# Nanobody replacements at a helical site on a TetR family protein

The target was a Parvibaculaceae protein containing the C-terminal domain of a TetR family transcriptional regulator.

Target sequence: MNQRRSFSREEPEIRRRALIEALLRCLAKHGHARSSVRTIAAEADVSPGLIRHHFGEKNQLVVAAYRYLSDQLFNHISAALDACPPDPRARLRAFVKARFTAPVVSRDYVTAWLVLWGVAMTDPDIRTVHREVDEQYRELTGHLLRDIIGEARDTREIGPLTREFTALLNGLWLEWSLSADGLDPDVLSDMSLNFIDRTAVRELT

Starting nanobody: QVQLVESGGGLVQAGGSLRLSCAASGSIARYLKRGWYRQAPGKQRELVAAISSEGSTDYADSVKGRFTLSRDNAKNTVYLQMNSLKPEDTAVYYCNVLFFDGYWGQGTQVTVSS

Predicted structure:
Amino acid sequence: MNQRRSFSREEPEIRRRALIEALLRCLAKHGHARSSVRTIAAEADVSPGLIRHHFGEKNQLVVAAYRYLSDQLFNHISAALDACPPDPRARLRAFVKARFTAPVVSRDYVTAWLVLWGVAMTDPDIRTVHREVDEQYRELTGHLLRDIIGEARDTREIGPLTREFTALLNGLWLEWSLSADGLDPDVLSDMSLNFIDRTAVRELT
Amino acid sequence: QVQLVESGGGLVQAGGSLRLSCAASGSIARYLKRGWYRQAPGKQRELVAAISSEGSTDYADSVKGRFTLSRDNAKNTVYLQMNSLKPEDTAVYYCNVLFFDGYWGQGTQVTVSS
Repeated sequence: MNQRRSFSREEPEIRRRALIEALLRCLAKHGHARSSVRTIAAEADVSPGLIRHHFGEKNQLVVAAYRYLSDQLFNHISAALDACPPDPRARLRAFVKARFTAPVVSRDYVTAWLVLWGVAMTDPDIRTVHREVDEQYRELTGHLLRDIIGEARDTREIGPLTREFTALLNGLWLEWSLSADGLDPDVLSDMSLNFIDRTAVRELT
Repeated sequence: QVQLVESGGGLVQAGGSLRLSCAASGSIARYLKRGWYRQAPGKQRELVAAISSEGSTDYADSVKGRFTLSRDNAKNTVYLQMNSLKPEDTAVYYCNVLFFDGYWGQGTQVTVSS
């Protein structure tokens, strides 16, 4: 039996989180091009050497930020799925509700994702991380949808349906984040589930 | 939170076989793509094999035809069957739920003697 790697994780993890959060603030304030290791270090009130020690180059810190946000999303979804009844409809409802509850529906969380997607638009290394994370999200979402419709419809339709559903969820999430006063997350959850009902059952029978 | 435990490593003669196991906690892991990585001394960690939630597999060229990845969703476990092992396969092997930047597991040492 191989020995587990064992060290105190709390101090390095707290420091890594603080640096990631400083990066995200810098990206929001200055954009990608003007957010140097020096600028990020100043935002975190640390030396540039500390950033290089933990991450090396700026792009590795950006990758770490992307994965940090992704881990938060997947851990939140995991908790929701572990707590719900096992039937496919309950699992889909829990998944959708998780997309529209805290921490996912917070303006800081949406802003962080928008910033990182902005970097991904122009940086090939970050775009690769985005595609990898997106693939995992599609694996999860596709599996949940397949459980809903596999007996009723041809499973080859799962790919397009998953893409449509993901686009709807992201669009409603962004619309919530930009609204001044209006959009109730519970209403957005219901809209998302109603889309699946209309689409998965073949509305013209 | 997902936690992963690797096992099954050891010392084996060239041409031999080993079977690695990766047990995961948390129900989400069965819905996600999972894989094995390896890291030899002085080298970067590299992806060896990946398996989708539906069982579709993909392998690094260096291990195709020799390694077989499978999953048992009832046990929430992924297996890597390694046949025709070569000294170049010597490394610490890690499993992961792909694209998580969480704490990597302990790894399991595989040593292939010539």

The site was almost entirely helical, with the target's hydrophobic Phe74, Ile77, Leu81, Leu140 and Leu144 lying among polar residues such as Arg67, Arg91, Gln136 and Glu139. All complexes were models, and all binding outcomes were predicted from them rather than measured. Each step was made on the working design, the best so far, and compared with it.

## CDR1 and the surface around target Gln136

Step 1 combined p.Ile28Phe and p.Lys33Arg in CDR1, p.Ser53Asn in CDR2 and p.Val97Ala in CDR3. Ile28 had rested against target Phe74, Ile77, Ser78 and Leu140, while Ser53 had hydrogen-bonded to target Glu139. The Lys33 backbone had bonded to target Gln136, which Val97 grazed. Predicted affinity fell sharply, and the nanobody could not be placed reliably. Phenylalanine may have crowded the hydrophobic patch, but the four effects could not be separated.

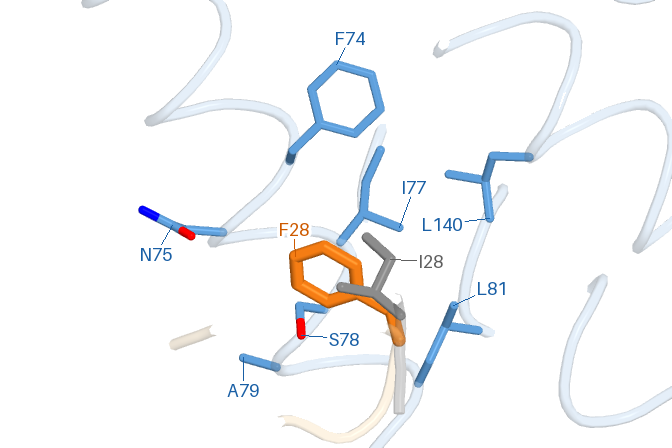
The p.Ile28Phe variant overlaid on the earlier pose near target Phe74, Ile77, Ser78 and Leu140, with the old side chain gray, the new one orange and target residues blue. In every panel, a dashed line is a polar contact in that particular model; only those that persist from model to model count as bonds in the text.

Step 2 made p.Lys33Gln alone, at the residue whose backbone had bonded to target Gln136. The result was a large fall in predicted affinity, with no dependable pose. A backbone bond did not explain this sensitivity, though lysine's positive charge may have suited the target's nearby Glu135 and Glu139.

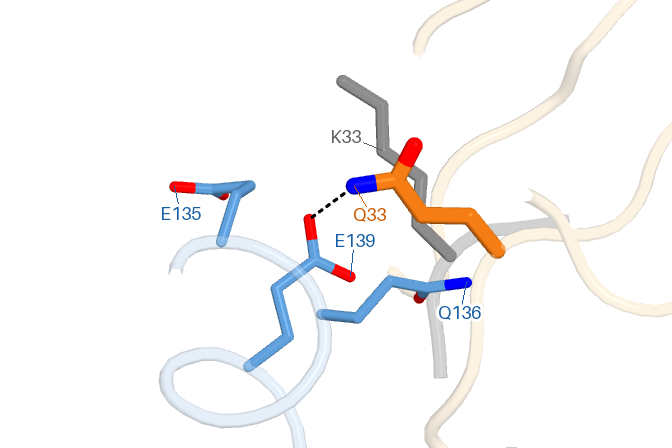
The p.Lys33Gln replacement beside target Glu135, Gln136 and Glu139.

## CDR3 near target Arg67

In step 3, p.Asp101Glu lengthened a residue that had formed a salt bridge with target Arg16, packed against Arg67 and bonded through its backbone to Asp71. Predicted affinity held about level, so aspartate stayed. Glutamate preserved those contacts and also reached target Ala64, suggesting room for a longer acid but little benefit from it.

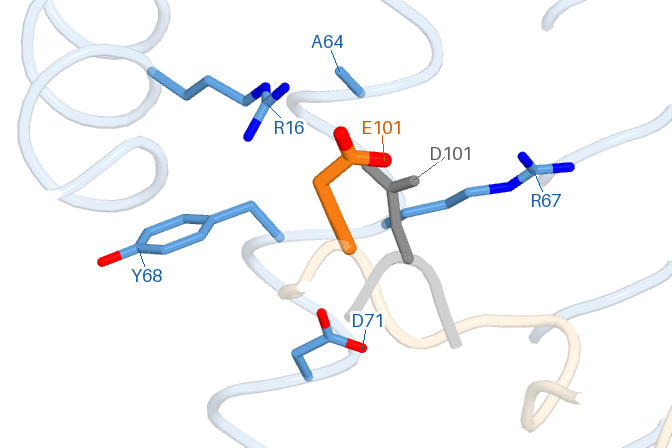
The p.Asp101Glu replacement with target Arg16, Ala64, Arg67 and Asp71.

Step 4 introduced p.Phe99His where the phenyl ring had lain against target Glu132, Val133 and Gln136. Predicted affinity rose, and His99 entered the working design. It kept the Glu132 contact and made a backbone hydrogen bond to target Arg67. Elsewhere, binder Tyr31 reached target Leu144, and binder Tyr103 bonded to target Asn75. The smaller, more polar ring may have suited this charged surface and let the nanobody settle differently.

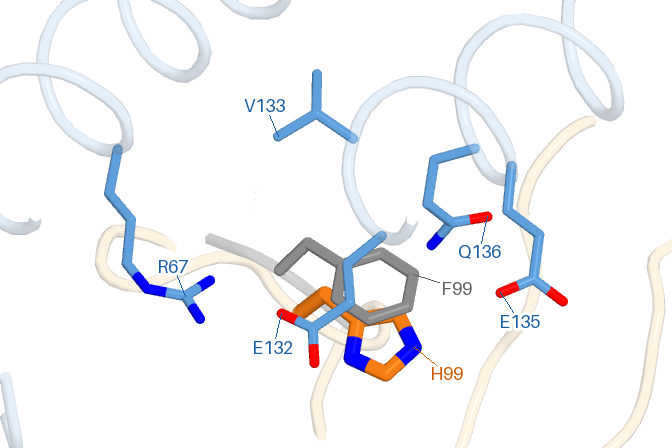
The p.Phe99His replacement among target Arg67, Glu132, Val133 and Gln136.

## Polar contacts of CDR2 and CDR3

Step 5, p.Ser53Lys, changed a CDR2 serine that had bonded to target Glu139 through both backbone and side chain. Predicted affinity fell. Lysine leaned on target His143 and made neither bond. Binder Ile28 and Tyr31 also lost target Leu81, and binder Glu54 lost its salt bridge to target Arg146. A short hydroxyl group apparently served Glu139 better than a long side chain of opposite charge.

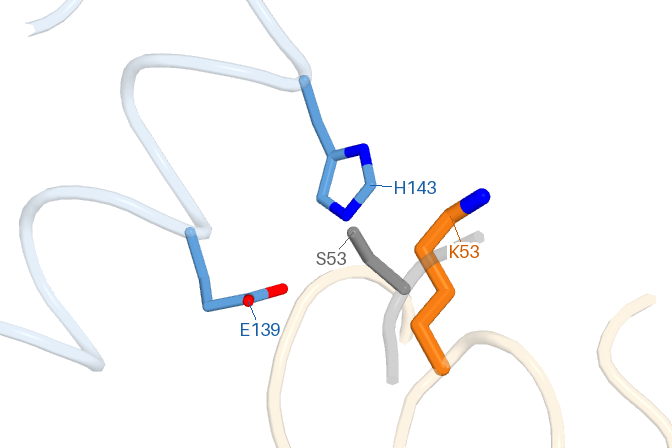
The p.Ser53Lys replacement beside target Glu139 and His143.

Step 6 made p.Asp101Phe in CDR3, where the aspartate now simply rested against target Arg67. A fall in predicted affinity followed. Phenylalanine lay against target Asp71 instead, and target Asn75 exchanged its bond with binder Tyr103 for one with the backbone of binder Val2. Since glutamate had been tolerated, negative charge near Arg67 probably mattered.

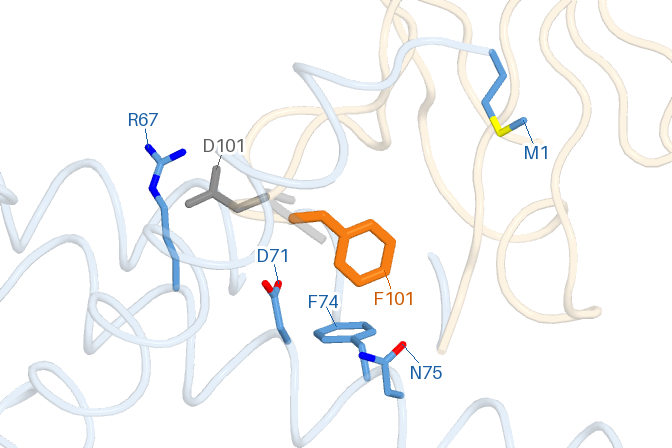
The p.Asp101Phe replacement with target Arg67, Asp71, Phe74 and Asn75.

## The hydrophobic patch and its borders

Step 7 was p.Tyr31Val in CDR1. Tyrosine had nestled against target Leu81, Leu140, His143 and Leu144, hydrogen-bonded to Arg91 and shared a backbone-to-backbone bond with Leu140. Predicted affinity fell steeply. Valine retained only the packing against Leu140 and His143, while binder Ile28 lost target Ile77 and Leu81, and binder Ser53 lost its backbone bond. Valine was probably too short to fill the ring's space.

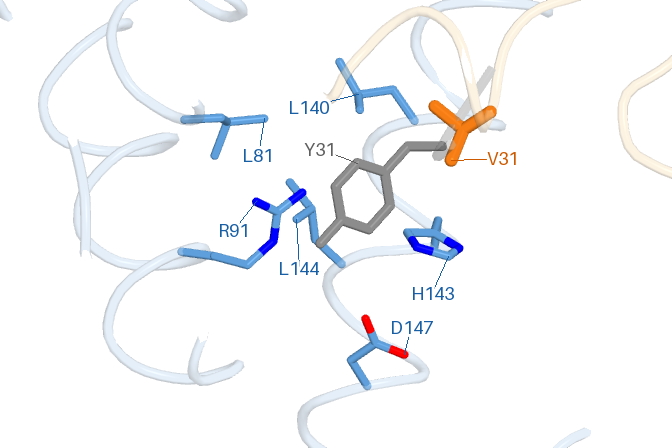
The p.Tyr31Val replacement among target Leu81, Arg91, Leu140, His143 and Leu144.

Step 8 brought together p.Tyr31Glu, p.Lys33Arg, p.Ser53Thr and p.Gly102Ile. Tyr31 had occupied the leucine-rich patch, and Lys33 by now had a salt bridge to target Glu135 alongside contacts with Gln136 and Glu139. Ser53 had bonded to target Glu139, and the backbone of CDR3 Gly102 to target Asp71. Predicted affinity fell far below that of the working design, and no trustworthy pose emerged. Placing an acid among leucines was one plausible cause, although any of the four could have contributed.

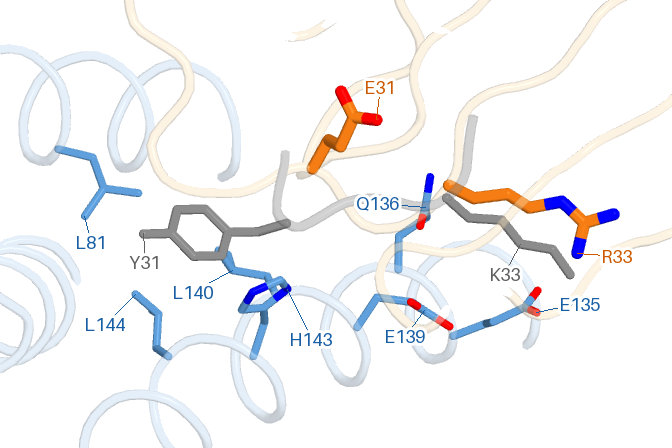
The p.Tyr31Glu and p.Lys33Arg replacements overlaid on the earlier pose near target Leu81, Glu135, Glu139 and Leu140.

In step 9, p.Phe100Asn replaced a CDR3 ring that had pressed against target Phe74 and Gln136. Predicted affinity fell heavily, leaving the binding geometry uncertain. A short polar amide probably could not supply the nonpolar surface that Phe74 favored.

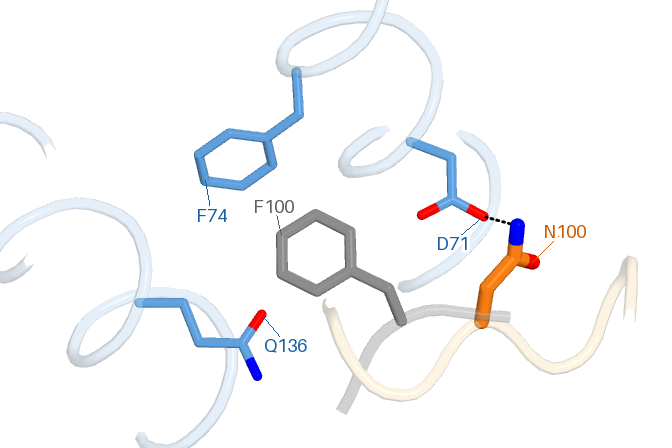
The p.Phe100Asn replacement with target Asp71, Phe74 and Gln136.

Step 10, p.Ser52Gly, trimmed a CDR2 residue that had only brushed target Glu139. Predicted affinity was essentially unchanged, and serine was retained. Glycine made the same glancing contact, suggesting that this side chain contributed little.

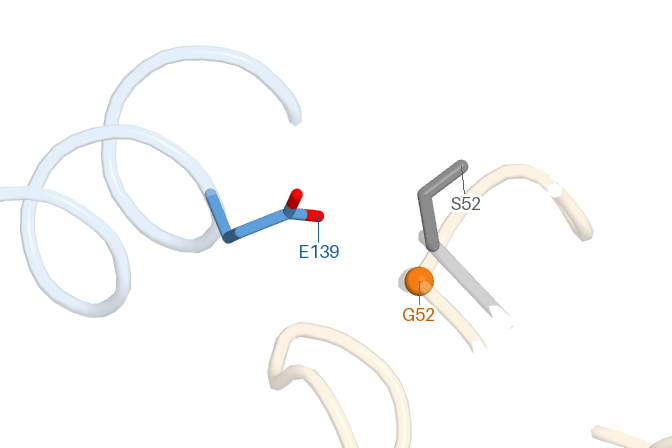
The p.Ser52Gly replacement near target Glu139.

Step 11 made p.Tyr31Phe, removing the hydroxyl from the CDR1 ring that had sat among the target leucines and bonded to Arg91. Predicted affinity rose, and Phe31 was carried forward. It packed against target Leu81, Arg91, Leu140, His143 and Leu144 without the hydrogen bonds to Arg91 and Leu140. Taken with the valine result, this suggested that the ring mattered more than those bonds.

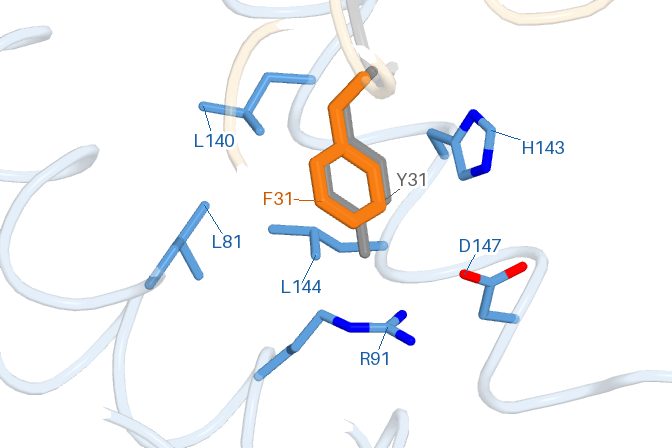
The p.Tyr31Phe replacement among target Leu81, Arg91, Leu140, His143 and Leu144.

Step 12 placed p.Phe100Met in CDR3, where the ring had been touching target Asp71, Phe74 and Gln136. With predicted affinity about the same, phenylalanine stayed. Methionine kept the Phe74 and Gln136 contacts, so a sizeable hydrophobic side chain seemed sufficient here, aromatic or not.

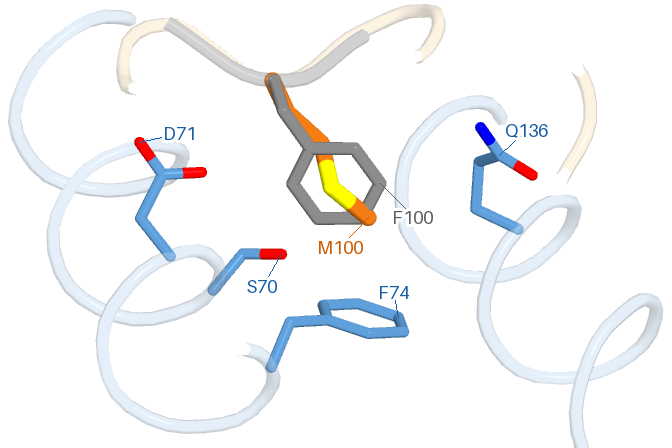
The p.Phe100Met replacement beside target Asp71, Phe74 and Gln136.

## The rim of the interface

In step 13, p.Tyr103Val shortened a residue at the end of CDR3 that had lain against target Asn75 and hydrogen-bonded to it. There was a large fall in predicted affinity. Valine made no lasting target contact, binder Leu32 and Phe100 both lost target Phe74, and Phe100 also lost Gln136. Tyrosine may therefore have helped hold the loops in position.

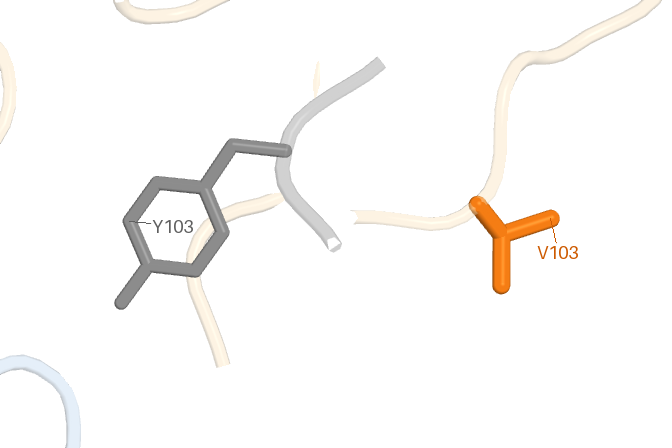
The p.Tyr103Val replacement, with the old binder overlaid on the new pose and no target residue close enough to draw.

Step 14 made p.Ser56Thr at a CDR2 position with no persistent target contact. Predicted affinity scarcely moved, and the replacement was not kept. Threonine likewise stayed clear of the target, which probably explained the indifference, although binder Tyr103 gained a bond to the backbone of target Asn75.

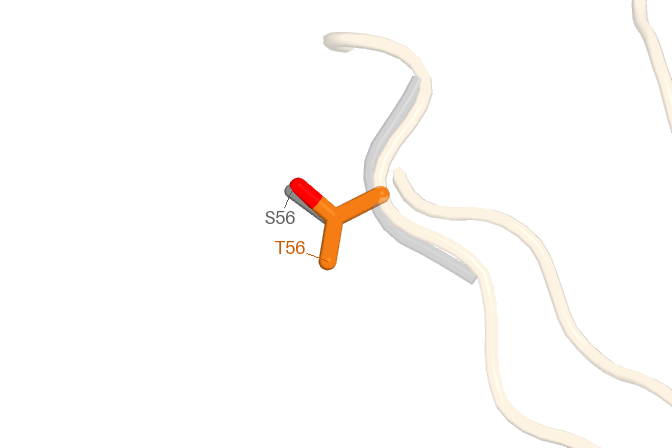
The p.Ser56Thr replacement, with no target residue near enough to show.

## The loops along target Gln136 to Arg146

Step 15 combined p.Ala29Phe, p.Arg30Ile and p.Phe31Tyr in CDR1 with p.Glu54Gln in CDR2. Ala29 had lacked a stable contact, Arg30 had sat near the similarly charged target Arg91, and Phe31 had filled the leucine-rich patch. Glu54 had hydrogen-bonded to target His143 and formed a salt bridge with Arg146. Predicted affinity rose, and all four joined the working design.

Phe29 remained unengaged, Ile30 skimmed target Arg91 and His143, and Tyr31 recovered its hydrogen bonds. Gln54 gave up the salt bridge but kept the His143 bond and packed against both His143 and Arg146. In CDR3, Val97 settled against target Gln136, and Asp101 gained a salt bridge to target Arg67 while losing its backbone bond to Asp71. Relief of the arginine repulsion was a plausible reason for the rise, but no replacement could be credited individually.

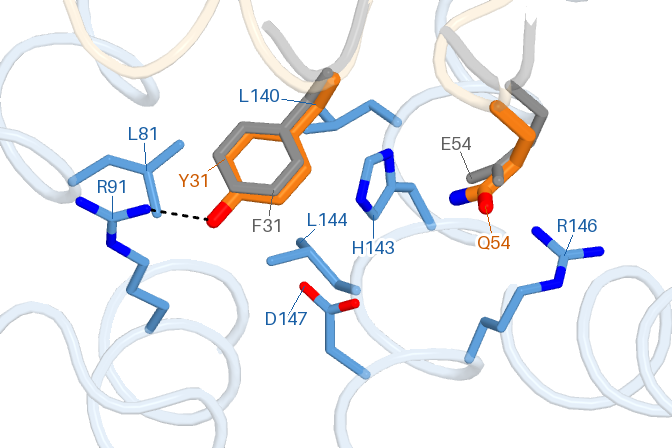
The p.Phe31Tyr and p.Glu54Gln replacements with target Leu81, Arg91, Leu140, His143 and Arg146.

Step 16 applied p.Tyr31Phe, p.Ser53Phe, p.Leu98Pro and p.Asp101Arg. Tyr31 had engaged the target leucines and Arg91, and Ser53 had bonded to target Glu139 and His143. In CDR3, the Leu98 backbone had bonded to target Gln136, and Asp101 had paired with target Arg67. Predicted affinity fell sharply, and no reliable pose was found. Phe31 had been favorable alone, so likelier causes included bulk at position 53, proline's missing backbone hydrogen and a positive charge facing Arg67.

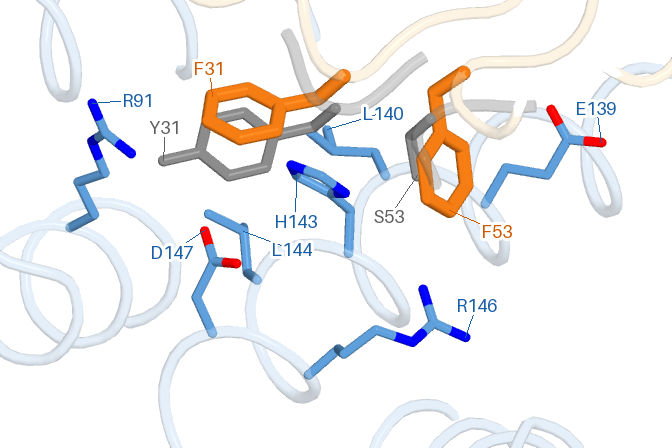
The p.Tyr31Phe and p.Ser53Phe replacements near target Arg91, Glu139, Leu140 and His143.

Step 17 joined p.Lys33Ser in CDR1 with p.Val97Asn, p.Phe100Thr and p.Tyr103Glu in CDR3. Lys33 had formed the salt bridge to target Glu135, Val97 had touched target Gln136, Phe100 had covered target Phe74 and Gln136, and Tyr103 had grazed target Asn75. The fall in predicted affinity was large. Ser33 bonded to target Glu139, but Asn97 only brushed Gln136, Thr100 hardly reached Arg67, and Glu103 had no consistent partner. Binder Leu32 also lost target Phe74, and binder Tyr31 and Leu98 lost backbone bonds. The missing salt bridge and hydrophobic packing may both have contributed.

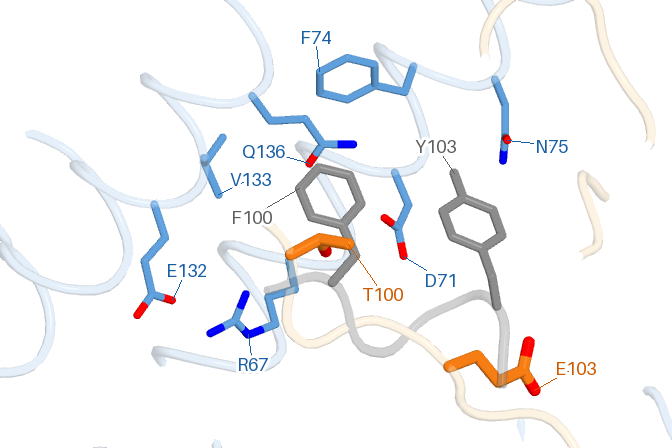
The p.Phe100Thr and p.Tyr103Glu replacements with target Arg67, Phe74, Asn75 and Gln136.

## The interface as a whole

The design from step 15 was the best overall, with predicted affinity far above that of the starting nanobody. It carried p.Ala29Phe, p.Arg30Ile, p.Glu54Gln and p.Phe99His, position 31 having returned to tyrosine.

Final nanobody: QVQLVESGGGLVQAGGSLRLSCAASGSIFIYLKRGWYRQAPGKQRELVAAISSQGSTDYADSVKGRFTLSRDNAKNTVYLQMNSLKPEDTAVYYCNVLHFDGYWGQGTQVTVSS

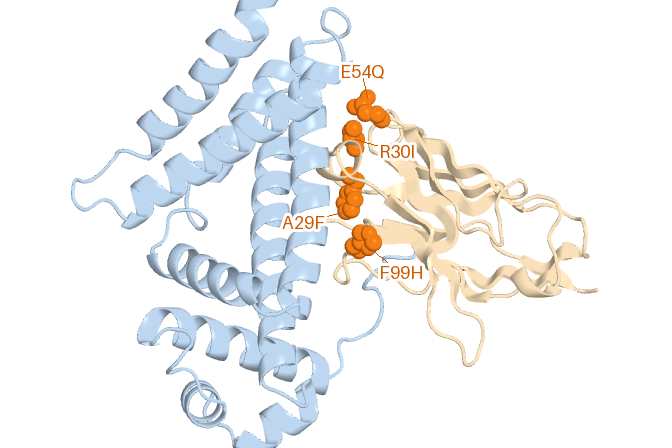
The whole final complex, with the target pale blue, the binder pale orange and side chains differing from the start as orange spheres.

The predictions favored a binder that covered the target's hydrophobic patch from both CDR1 and CDR3. That meant tyrosine or phenylalanine at binder position 31 against target Leu81, Leu140 and Leu144, and phenylalanine or methionine at position 100 against target Phe74. Binder Ile28 and Leu32 completed this packing, and Tyr103 appeared to support it indirectly.

Around the patch, the models favored binder Lys33 near target Glu135, a small Ser53 bonding to target Glu139, His99 beside target Glu132, and an acid at position 101 facing target Arg67. Binder Phe29, Ile30 and Gln54 were supported only as part of a group, while positions 52 and 56 tolerated the modest changes tried. The predictions argued against shrinking the rings at 31 or 103, putting a small polar residue at 100, removing the charge at 33 or 101, and placing a long side chain at 53.